Q: The target is a DUF4325 domain-containing protein from Nitrospira: MGNVTGDSPQPEFDLECHGDSVRIRLLRPDFIARSEARRLLANLENVREIIVDFRDVRSVGQGFADEVFRVFTTRHPGIVIHPEHASPPVLAMIKHVRPATPPE
The starting nanobody is: QVQLVESGGGLVQPGGSLRLSCAASGFALRSASSSWVRQAPGEGFEWVSSIGRSGDTYDGDSAKGRFTTSRDDAKNTLYLQMSNLQPEDTGVYYCATLRTSPGGEIDISWGQGTQVTVSS

Co-folded model of the target and the binder:
């Protein structure tokens, strides 16, 4: 008699679709590499808004943040990425990689 | 002009309560995600709580069970209700907002902070 365990590898993220918006909930404490960002954003070119929920994230790397908040938005100017529940280290990295705001 | 003004801080005894406010102008809080962040002297910033555009809240470990974050869209004001305050809660409390504009730019704004001091 064999047992089937319910254990699976922890996924990196979870998606919820809400009309033309998608919410991505990040499920790991750290996201470092551009490849992680590319997996996150794969096949999302047809939505109008992507909400990235950072509530479980301790830190992000510069490559990850640059890919999400600069590179993707530059390639897809009709798509708005809105981060939520970001901790101070994550906010600081987002500020670091985002496009410069022109001076008044 | 975007502006965030915190208020409601003060001196309180251990076990006491305070309600902090963050009045926003120049944008609607309903369209932004917002956080309460604190800093004790000589330390880094510590996340207290956050609220998403839909009103869903998430509390940091130090806030669970004691602090409640809320937003009044009509008054364009973010609140932090703090209860059972302890000396370890002493610090400057800031509200921070994050807005995403058309074209994908992300604007992060901070208030100037309000001092909370918990001592007997």
């Amino acid at each position: 008699m064999g047992n089937v365990t319910g254990d699976s590898p922890q996924p990196e993220f979870d998606l919820e679709c809400h009309g033309d918006s998608v919410r991505i909930r990040l499920l790991r404490p750290d996201f470092i590499a551009r490849s992680e960002a590319r997996r996150l954003l794969a096949n999302l070119e047809n939505v109008r808004e992507i909400i990235v929920d950072f509530r479980d994230v301790r830190s992000v790397g510069q490559g990850f943040a640059d890919e999400v908040f600069r590179v993707f938005t530059t390639r897809h100017p009709g798509i708005v990425i809105h981060p939520e529940h970001a901790s101070p280290p994550v906010l600081a990295m987002i500020k670091h990689v985002r496009p410069a705001t022109p001076p008044e | 002009q975007v502006q965030l003004v915190e208020s409601g801080g003060g001196l309180v005894q251990p076990g006491g309560s305070l309600r902090l406010s963050c009045a926003a102008s120049g944008f609607a809080l309903r369209s932004a995600s917002s956080s309460w962040v604190r800093q004790a002297p000589g330390e880094g910033f510590e996340w207290v709580s956050s609220i998403g555009r839909s009103g869903d809240t998430y509390d940091g470990d130090s806030a669970k069970g004691r602090f409640t974050t809320s937003r009044d869209d009509a008054k364009n004001t973010l609140y932090l209700q703090m209860s059972n305050l302890q000396p370890e809660d002493t610090g400057v409390y800031y509200c921070a907002t994050l807005r995403t504009s058309p074209g994908g730019e992300i604007d992060i704004s901070w208030g100037q902070g309000t001092q909370v001091t918990v001592s007997s």
Where do they meet?

A: The site spans the target's Val80–Glu84 strand, neighbouring loop residues Arg55, His85 and Arg98, and helical residues including Phe69, Pro88 and Leu91. Numbering is sequential along each chain. All structures and binding effects here are computed, not measured.

Q: The first round is S50V, in the binder's CDR2. What happens?

A: It ranks worse, so the starting design remains the incumbent, the best so far. Ser50 rests against target His85 and hydrogen-bonds to it. Valine has no hydroxyl for that bond, which may explain why no reliable pose emerges.

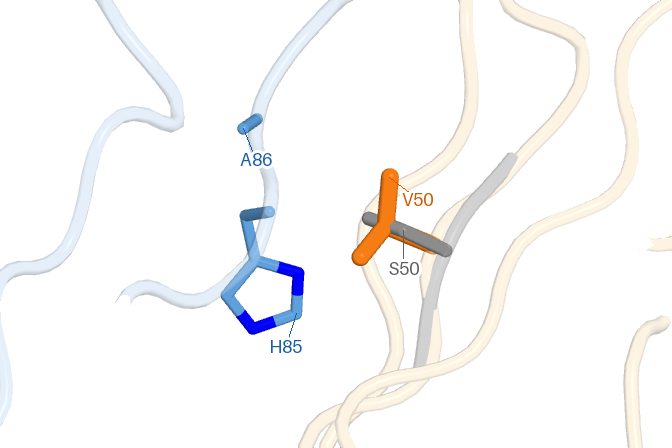
S50V overlaid on the earlier pose, with the old side chain gray, the new one orange, and target His85 and Ala86 blue. In every panel, a dashed line is a polar contact in that particular model; the description keeps to bonds found in a majority of the models.

Q: What about L98V+G103Y, in CDR3?

A: The pair ranks better and becomes the incumbent. Binder Val98 keeps leucine's contact with target Pro83 and adds Leu91, suggesting a snugger hydrophobic fit. Gly103 grazes target Pro77, whereas Tyr103 grazes target Arg98, which gains a hydrogen bond from the binder's Gly104 backbone. Neither edit can be credited alone.

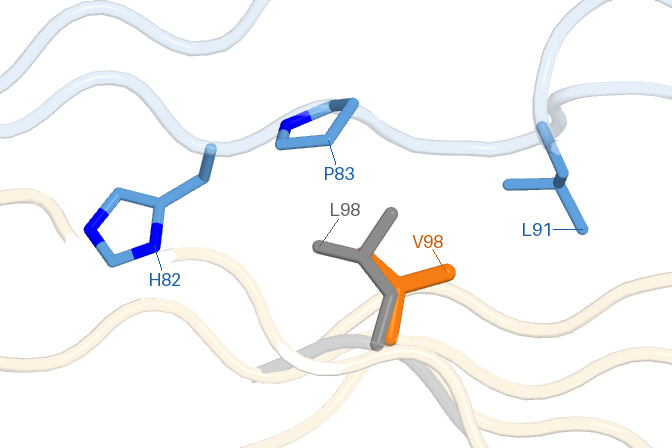
L98V beside target His82, Pro83 and Leu91.

Q: And G52N+Y58W, in CDR2?

A: That ranks far worse, with no dependable pose. In the incumbent, Gly52 skims target Glu84 and His85, while Tyr58 lies against Arg55 and His85. Either larger replacement could crowd this patch.

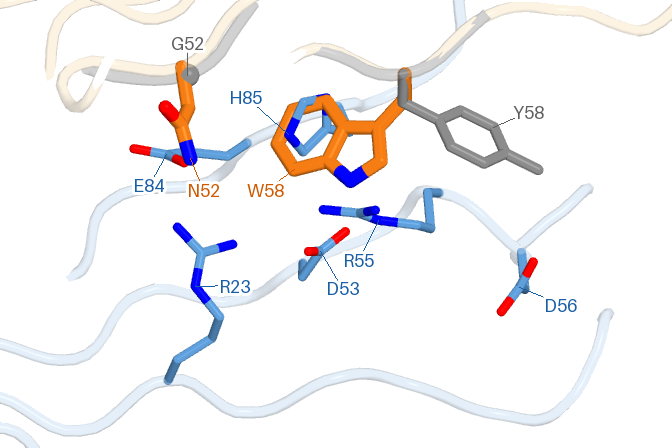
G52N+Y58W overlaid on the earlier pose, near target Arg55, Glu84 and His85.

Q: How does R99L+I106V fare in CDR3?

A: It ranks about level, so the incumbent stays. Neither residue at binder position 99 makes a lasting contact. Val106 covers target Phe69, Pro83 and Ile94 as isoleucine does, so the smaller hydrophobic side chain seems sufficient.

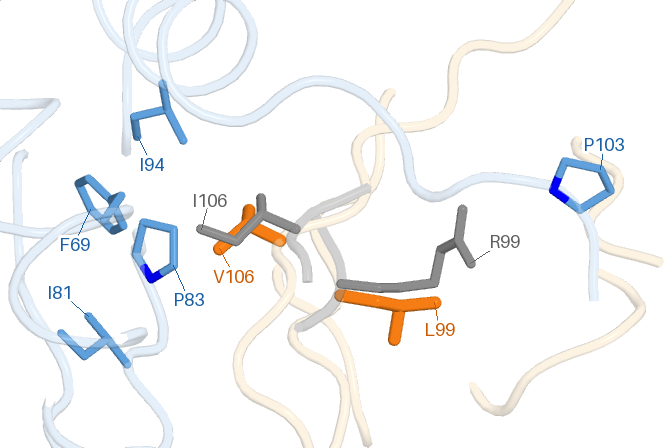
R99L+I106V with target Phe69, Pro83 and Ile94.

Q: What does I51T+D107E do?

A: It ranks worse. Position 51 in CDR2 only brushes target His85 either way, and 107 in CDR3 trades a faint touch on target Pro103 for one on Arg98. Binder Ile106 leaves target Pro83, but binder Asp56 escapes the like charge of target Asp53. These contacts offer no clear explanation.

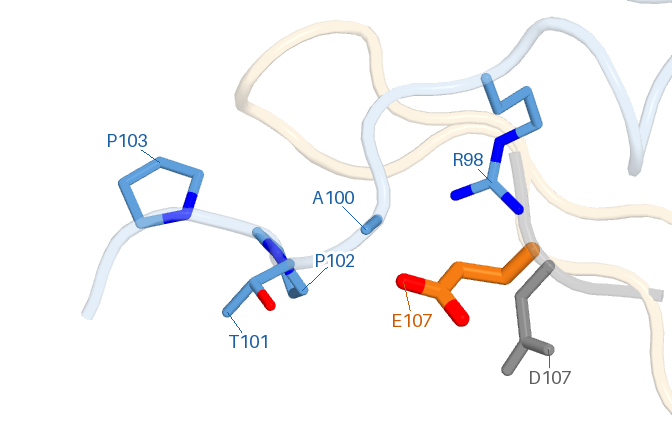
D107E near target Arg98 and Pro103.

Q: And S50F+S101N?

A: This ranks far worse and cannot be placed reliably. Ser101 in CDR3 hardly reaches target Val80, whereas Ser50 hydrogen-bonds to His85. A bulky ring replacing that hydroxyl is the likelier cause, though the edits are not separated.

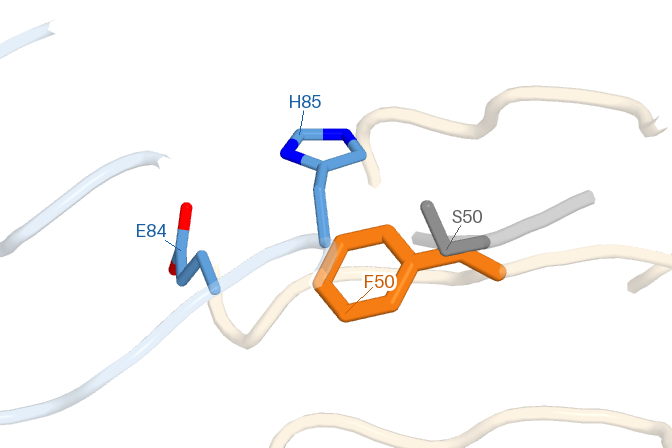
S50F beside target Glu84 and His85.

Q: What comes of V98A+G104Y, in CDR3?

A: The design ranks worse. Alanine scarcely reaches target Pro83 and Leu91, where valine packs. Tyr104 gains contacts with target Pro77, Ile79 and Val80 and bonds to Pro77's backbone, while the backbone bond to target Arg98 passes from Gly104 to Ile106. Elsewhere, binder Ser33 shifts its bond from target Pro83 to His85, and binder Asp56 loses a salt bridge to Arg23. The losses apparently outweigh the gains.

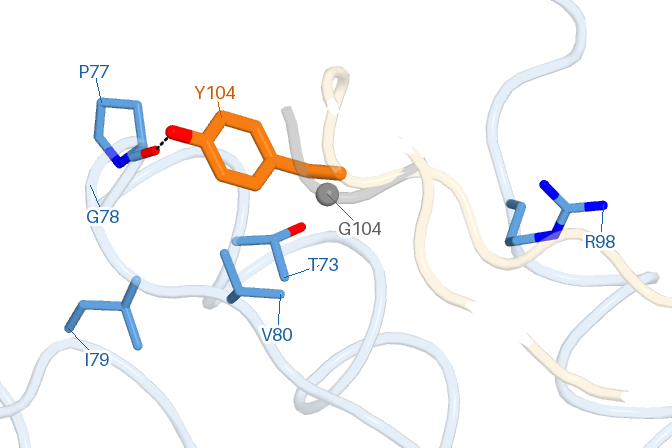
G104Y with target Pro77, Ile79, Val80 and Arg98.

Q: How about S33M+G52S?

A: It ranks far worse, without a convincing pose. Ser33 in CDR1 hydrogen-bonds to the backbone of target Pro83 and leans on Glu84. Methionine cannot donate that bond, and serine at 52 may crowd target Glu84 and His85.

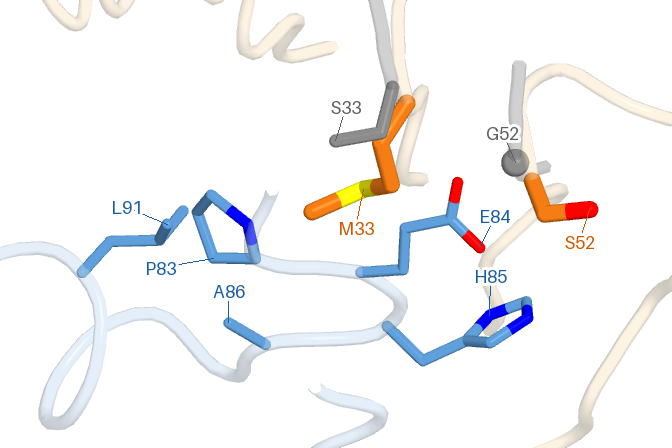
S33M+G52S near target Pro83, Glu84 and His85.

Q: And S33I+G52E, at the same positions?

A: This also ranks far worse, and its placement is uncertain. Isoleucine removes Ser33's hydroxyl, while glutamate would bring bulk and negative charge near target Glu84. Either could be responsible.

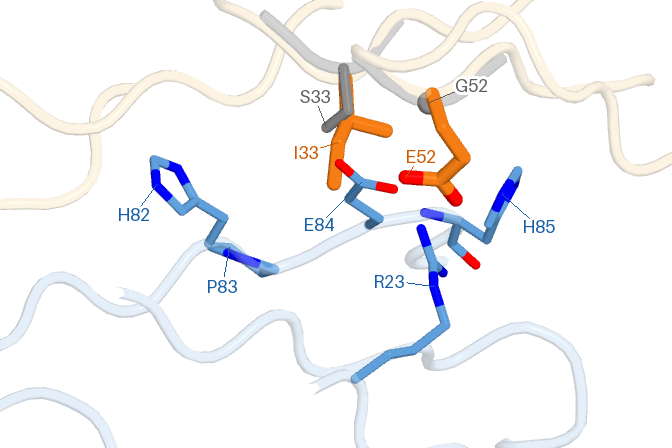
S33I+G52E overlaid on the earlier pose, near target Pro83, Glu84 and His85.

Q: What happens with R53I+G104I?

A: It ranks far worse, and no trustworthy complex forms. Arg53 in CDR2 makes salt bridges with target Glu49 and Glu84 and lies against His82. Isoleucine cannot pair with those acids, and at 104 its branching might disturb the backbone bond to target Arg98.

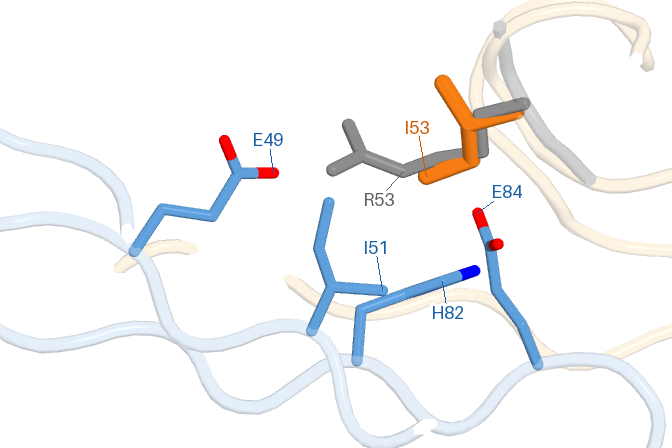
R53I with target Glu49, His82 and Glu84.

Q: What about Y58H alone?

A: It ranks better and joins the incumbent. The smaller ring keeps tyrosine's contact with target Arg55 but gives up His85, and binder Ser33 loses its bond to target Pro83. Those losses do not explain the improvement.

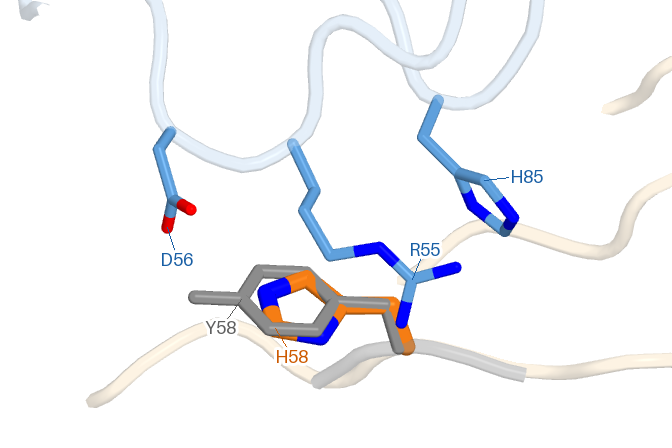
Y58H beside target Arg55 and His85.

Q: And G52H alone?

A: That ranks far worse. The binder adopts a different pose, with His52 brushing target Asp14 and Glu16 instead of Glu84 and His85. This isolated edit suggests that the original arrangement leaves little room for a side chain here.

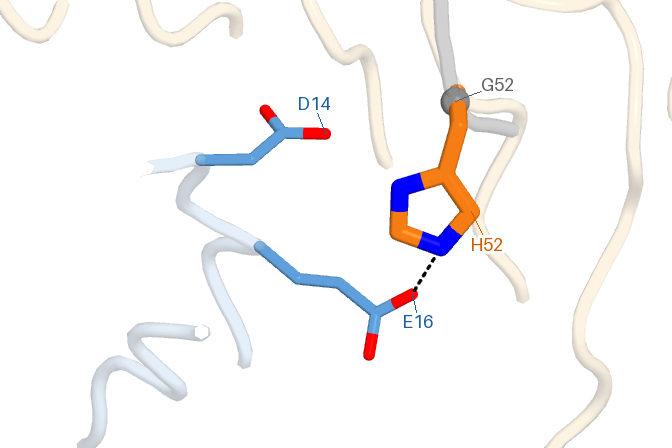
G52H near target Asp14 and Glu16, with the old binder overlaid on the new pose.

Q: How does S50A do?

A: It ranks far worse, with no settled pose. Alanine is smaller than serine, so crowding is unlikely. Like valine and phenylalanine, it lacks the hydroxyl, pointing to the hydrogen bond with target His85 as what matters.

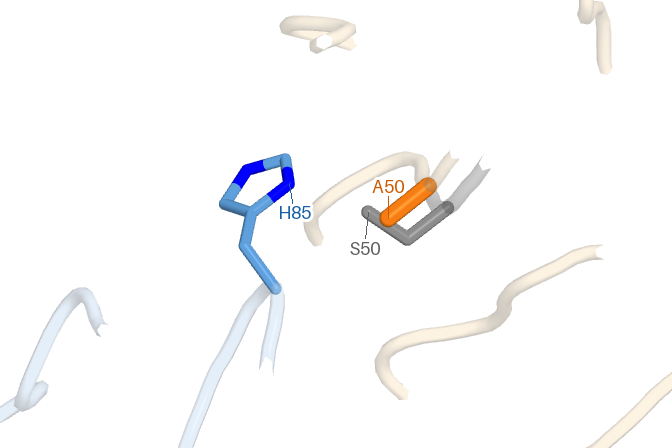
S50A beside target His85.

Q: What does T100V+G104N do in CDR3?

A: It ranks far better and becomes the incumbent. Val100 retains contact with target Val80 and His82 but drops threonine's packing and hydrogen bond at Ile81. Where Gly104 only grazes target Thr73, Asn104 packs against it, hydrogen-bonds to the backbones of Ile79 and Ile81, and bonds to Arg98 through its own backbone. Binder Ser33 also regains its bond to target Pro83. An amide plausibly suits this exposed backbone, though the credit belongs to the pair.

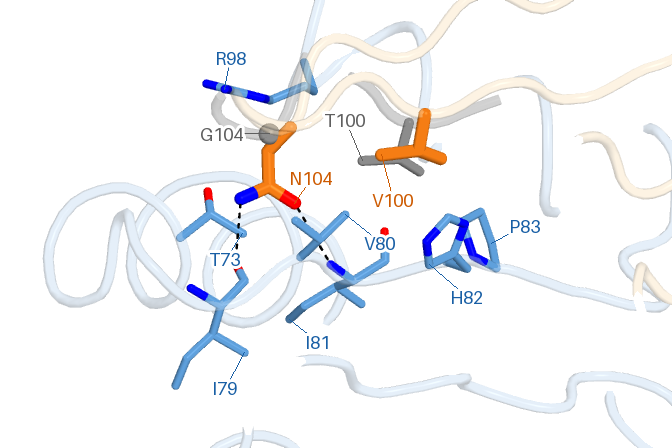
T100V+G104N with target Thr73, Ile79, Val80, Ile81 and His82.

Q: And H58L+N104L?

A: The pair ranks far worse and lacks a reliable pose. Leucine replaces both the ring lying on target Arg55 and the amide bonding to target Ile79 and Ile81. It roughly matches asparagine in size, so lost hydrogen bonding may contribute.

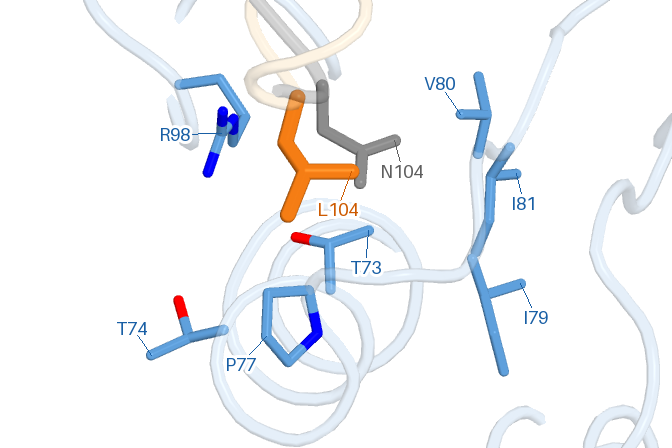
N104L near target Thr73, Ile79 and Ile81.

Q: What about D56Y, in CDR2?

A: It ranks worse. Binder Asp56 forms salt bridges with target Arg23 and Arg55 and a hydrogen bond with His85, despite sitting near Asp53 and Glu84. Tyrosine packs and hydrogen-bonds only with Arg55, while binder His58 picks up target His85. The charge pairing seems worth the nearby repulsion.

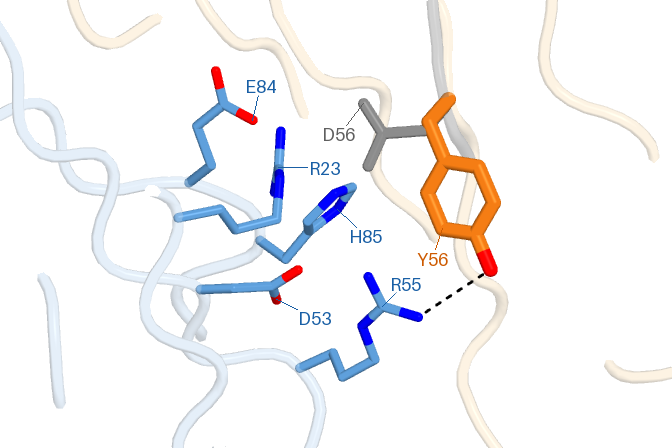
D56Y with target Arg23, Arg55 and His85.

Q: How does R53K+E105P fare?

A: It ranks far worse. Lys53 keeps the salt bridge to target Glu49, the His82 contact and the backbone bond to Glu84, but loses the Glu84 salt bridge. In CDR3, Pro105 merely brushes target Thr101, where glutamate packs, and Asn104 loses its bonds to target Ile79 and Ile81. Lysine's shorter reach, proline's rigidity or both could be responsible.

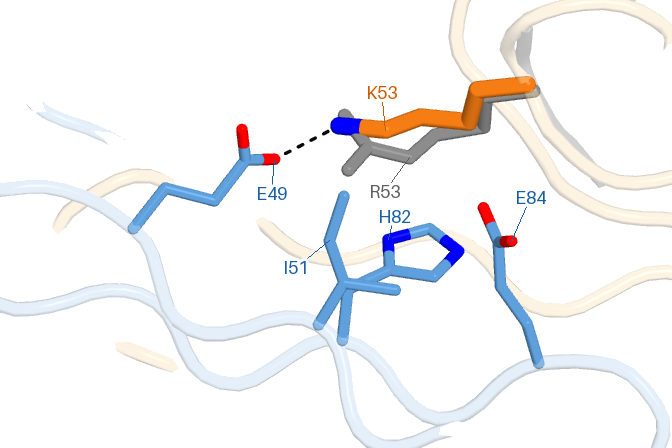
R53K beside target Glu49, His82 and Glu84.

Q: And G52V+N104T?

A: This round ranks far worse, with no credible pose. Valine adds bulk beside target Glu84 and His85, and threonine may be too short to reproduce asparagine's bonds to target Ile79 and Ile81.

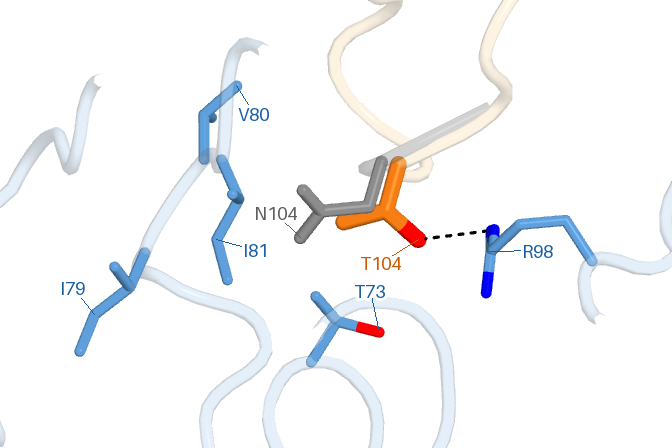
N104T near target Thr73, Ile79 and Ile81.

Q: Which design is best overall?

A: The one carrying Y58H+L98V+T100V+G103Y+G104N, which ranks far better than the start and has a confidently predicted interface. Its sequence is: QVQLVESGGGLVQPGGSLRLSCAASGFALRSASSSWVRQAPGEGFEWVSSIGRSGDTHDGDSAKGRFTTSRDDAKNTLYLQMSNLQPEDTGVYYCATVRVSPYNEIDISWGQGTQVTVSS

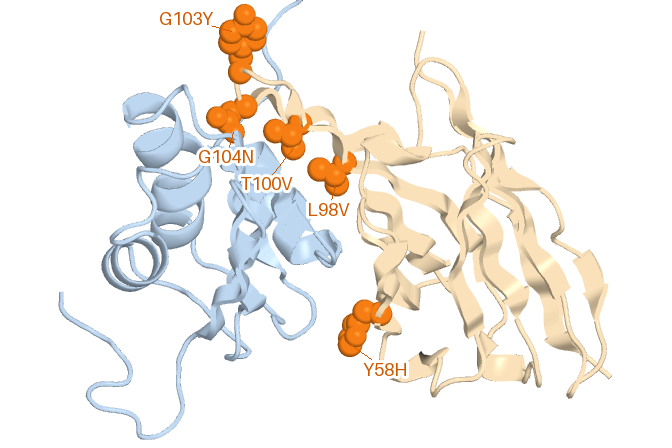
The final complex, with the target pale blue, the binder pale orange, and side chains that differ from the start as orange spheres.

Q: What does this target want from a binder?

A: The predictions favor a precise polar fit around target Pro83–His85. On the binder, that means a small hydroxyl at 50 and probably 33, glycine at 52, arginine at 53 facing target Glu49 and Glu84, and aspartate at 56 facing target Arg23 and Arg55. Histidine is preferred over tyrosine at 58.

In CDR3, paired edits favor valines at 98 and 100 and an asparagine at 104 that reaches the target's backbone. Hydrophobic contacts complete the modelled interface: isoleucine or valine at 106 on target Phe69, Ile108 on target Leu91, and framework Val37 and Phe45 on target Pro88, though those last three binder positions go unedited.

The predictions argue against adding a side chain at 52, removing the hydroxyl at 50 or giving up the salt bridges at 56. Less certainly, they also discourage replacing Ser33, Arg53 or Asn104, or putting proline at 105.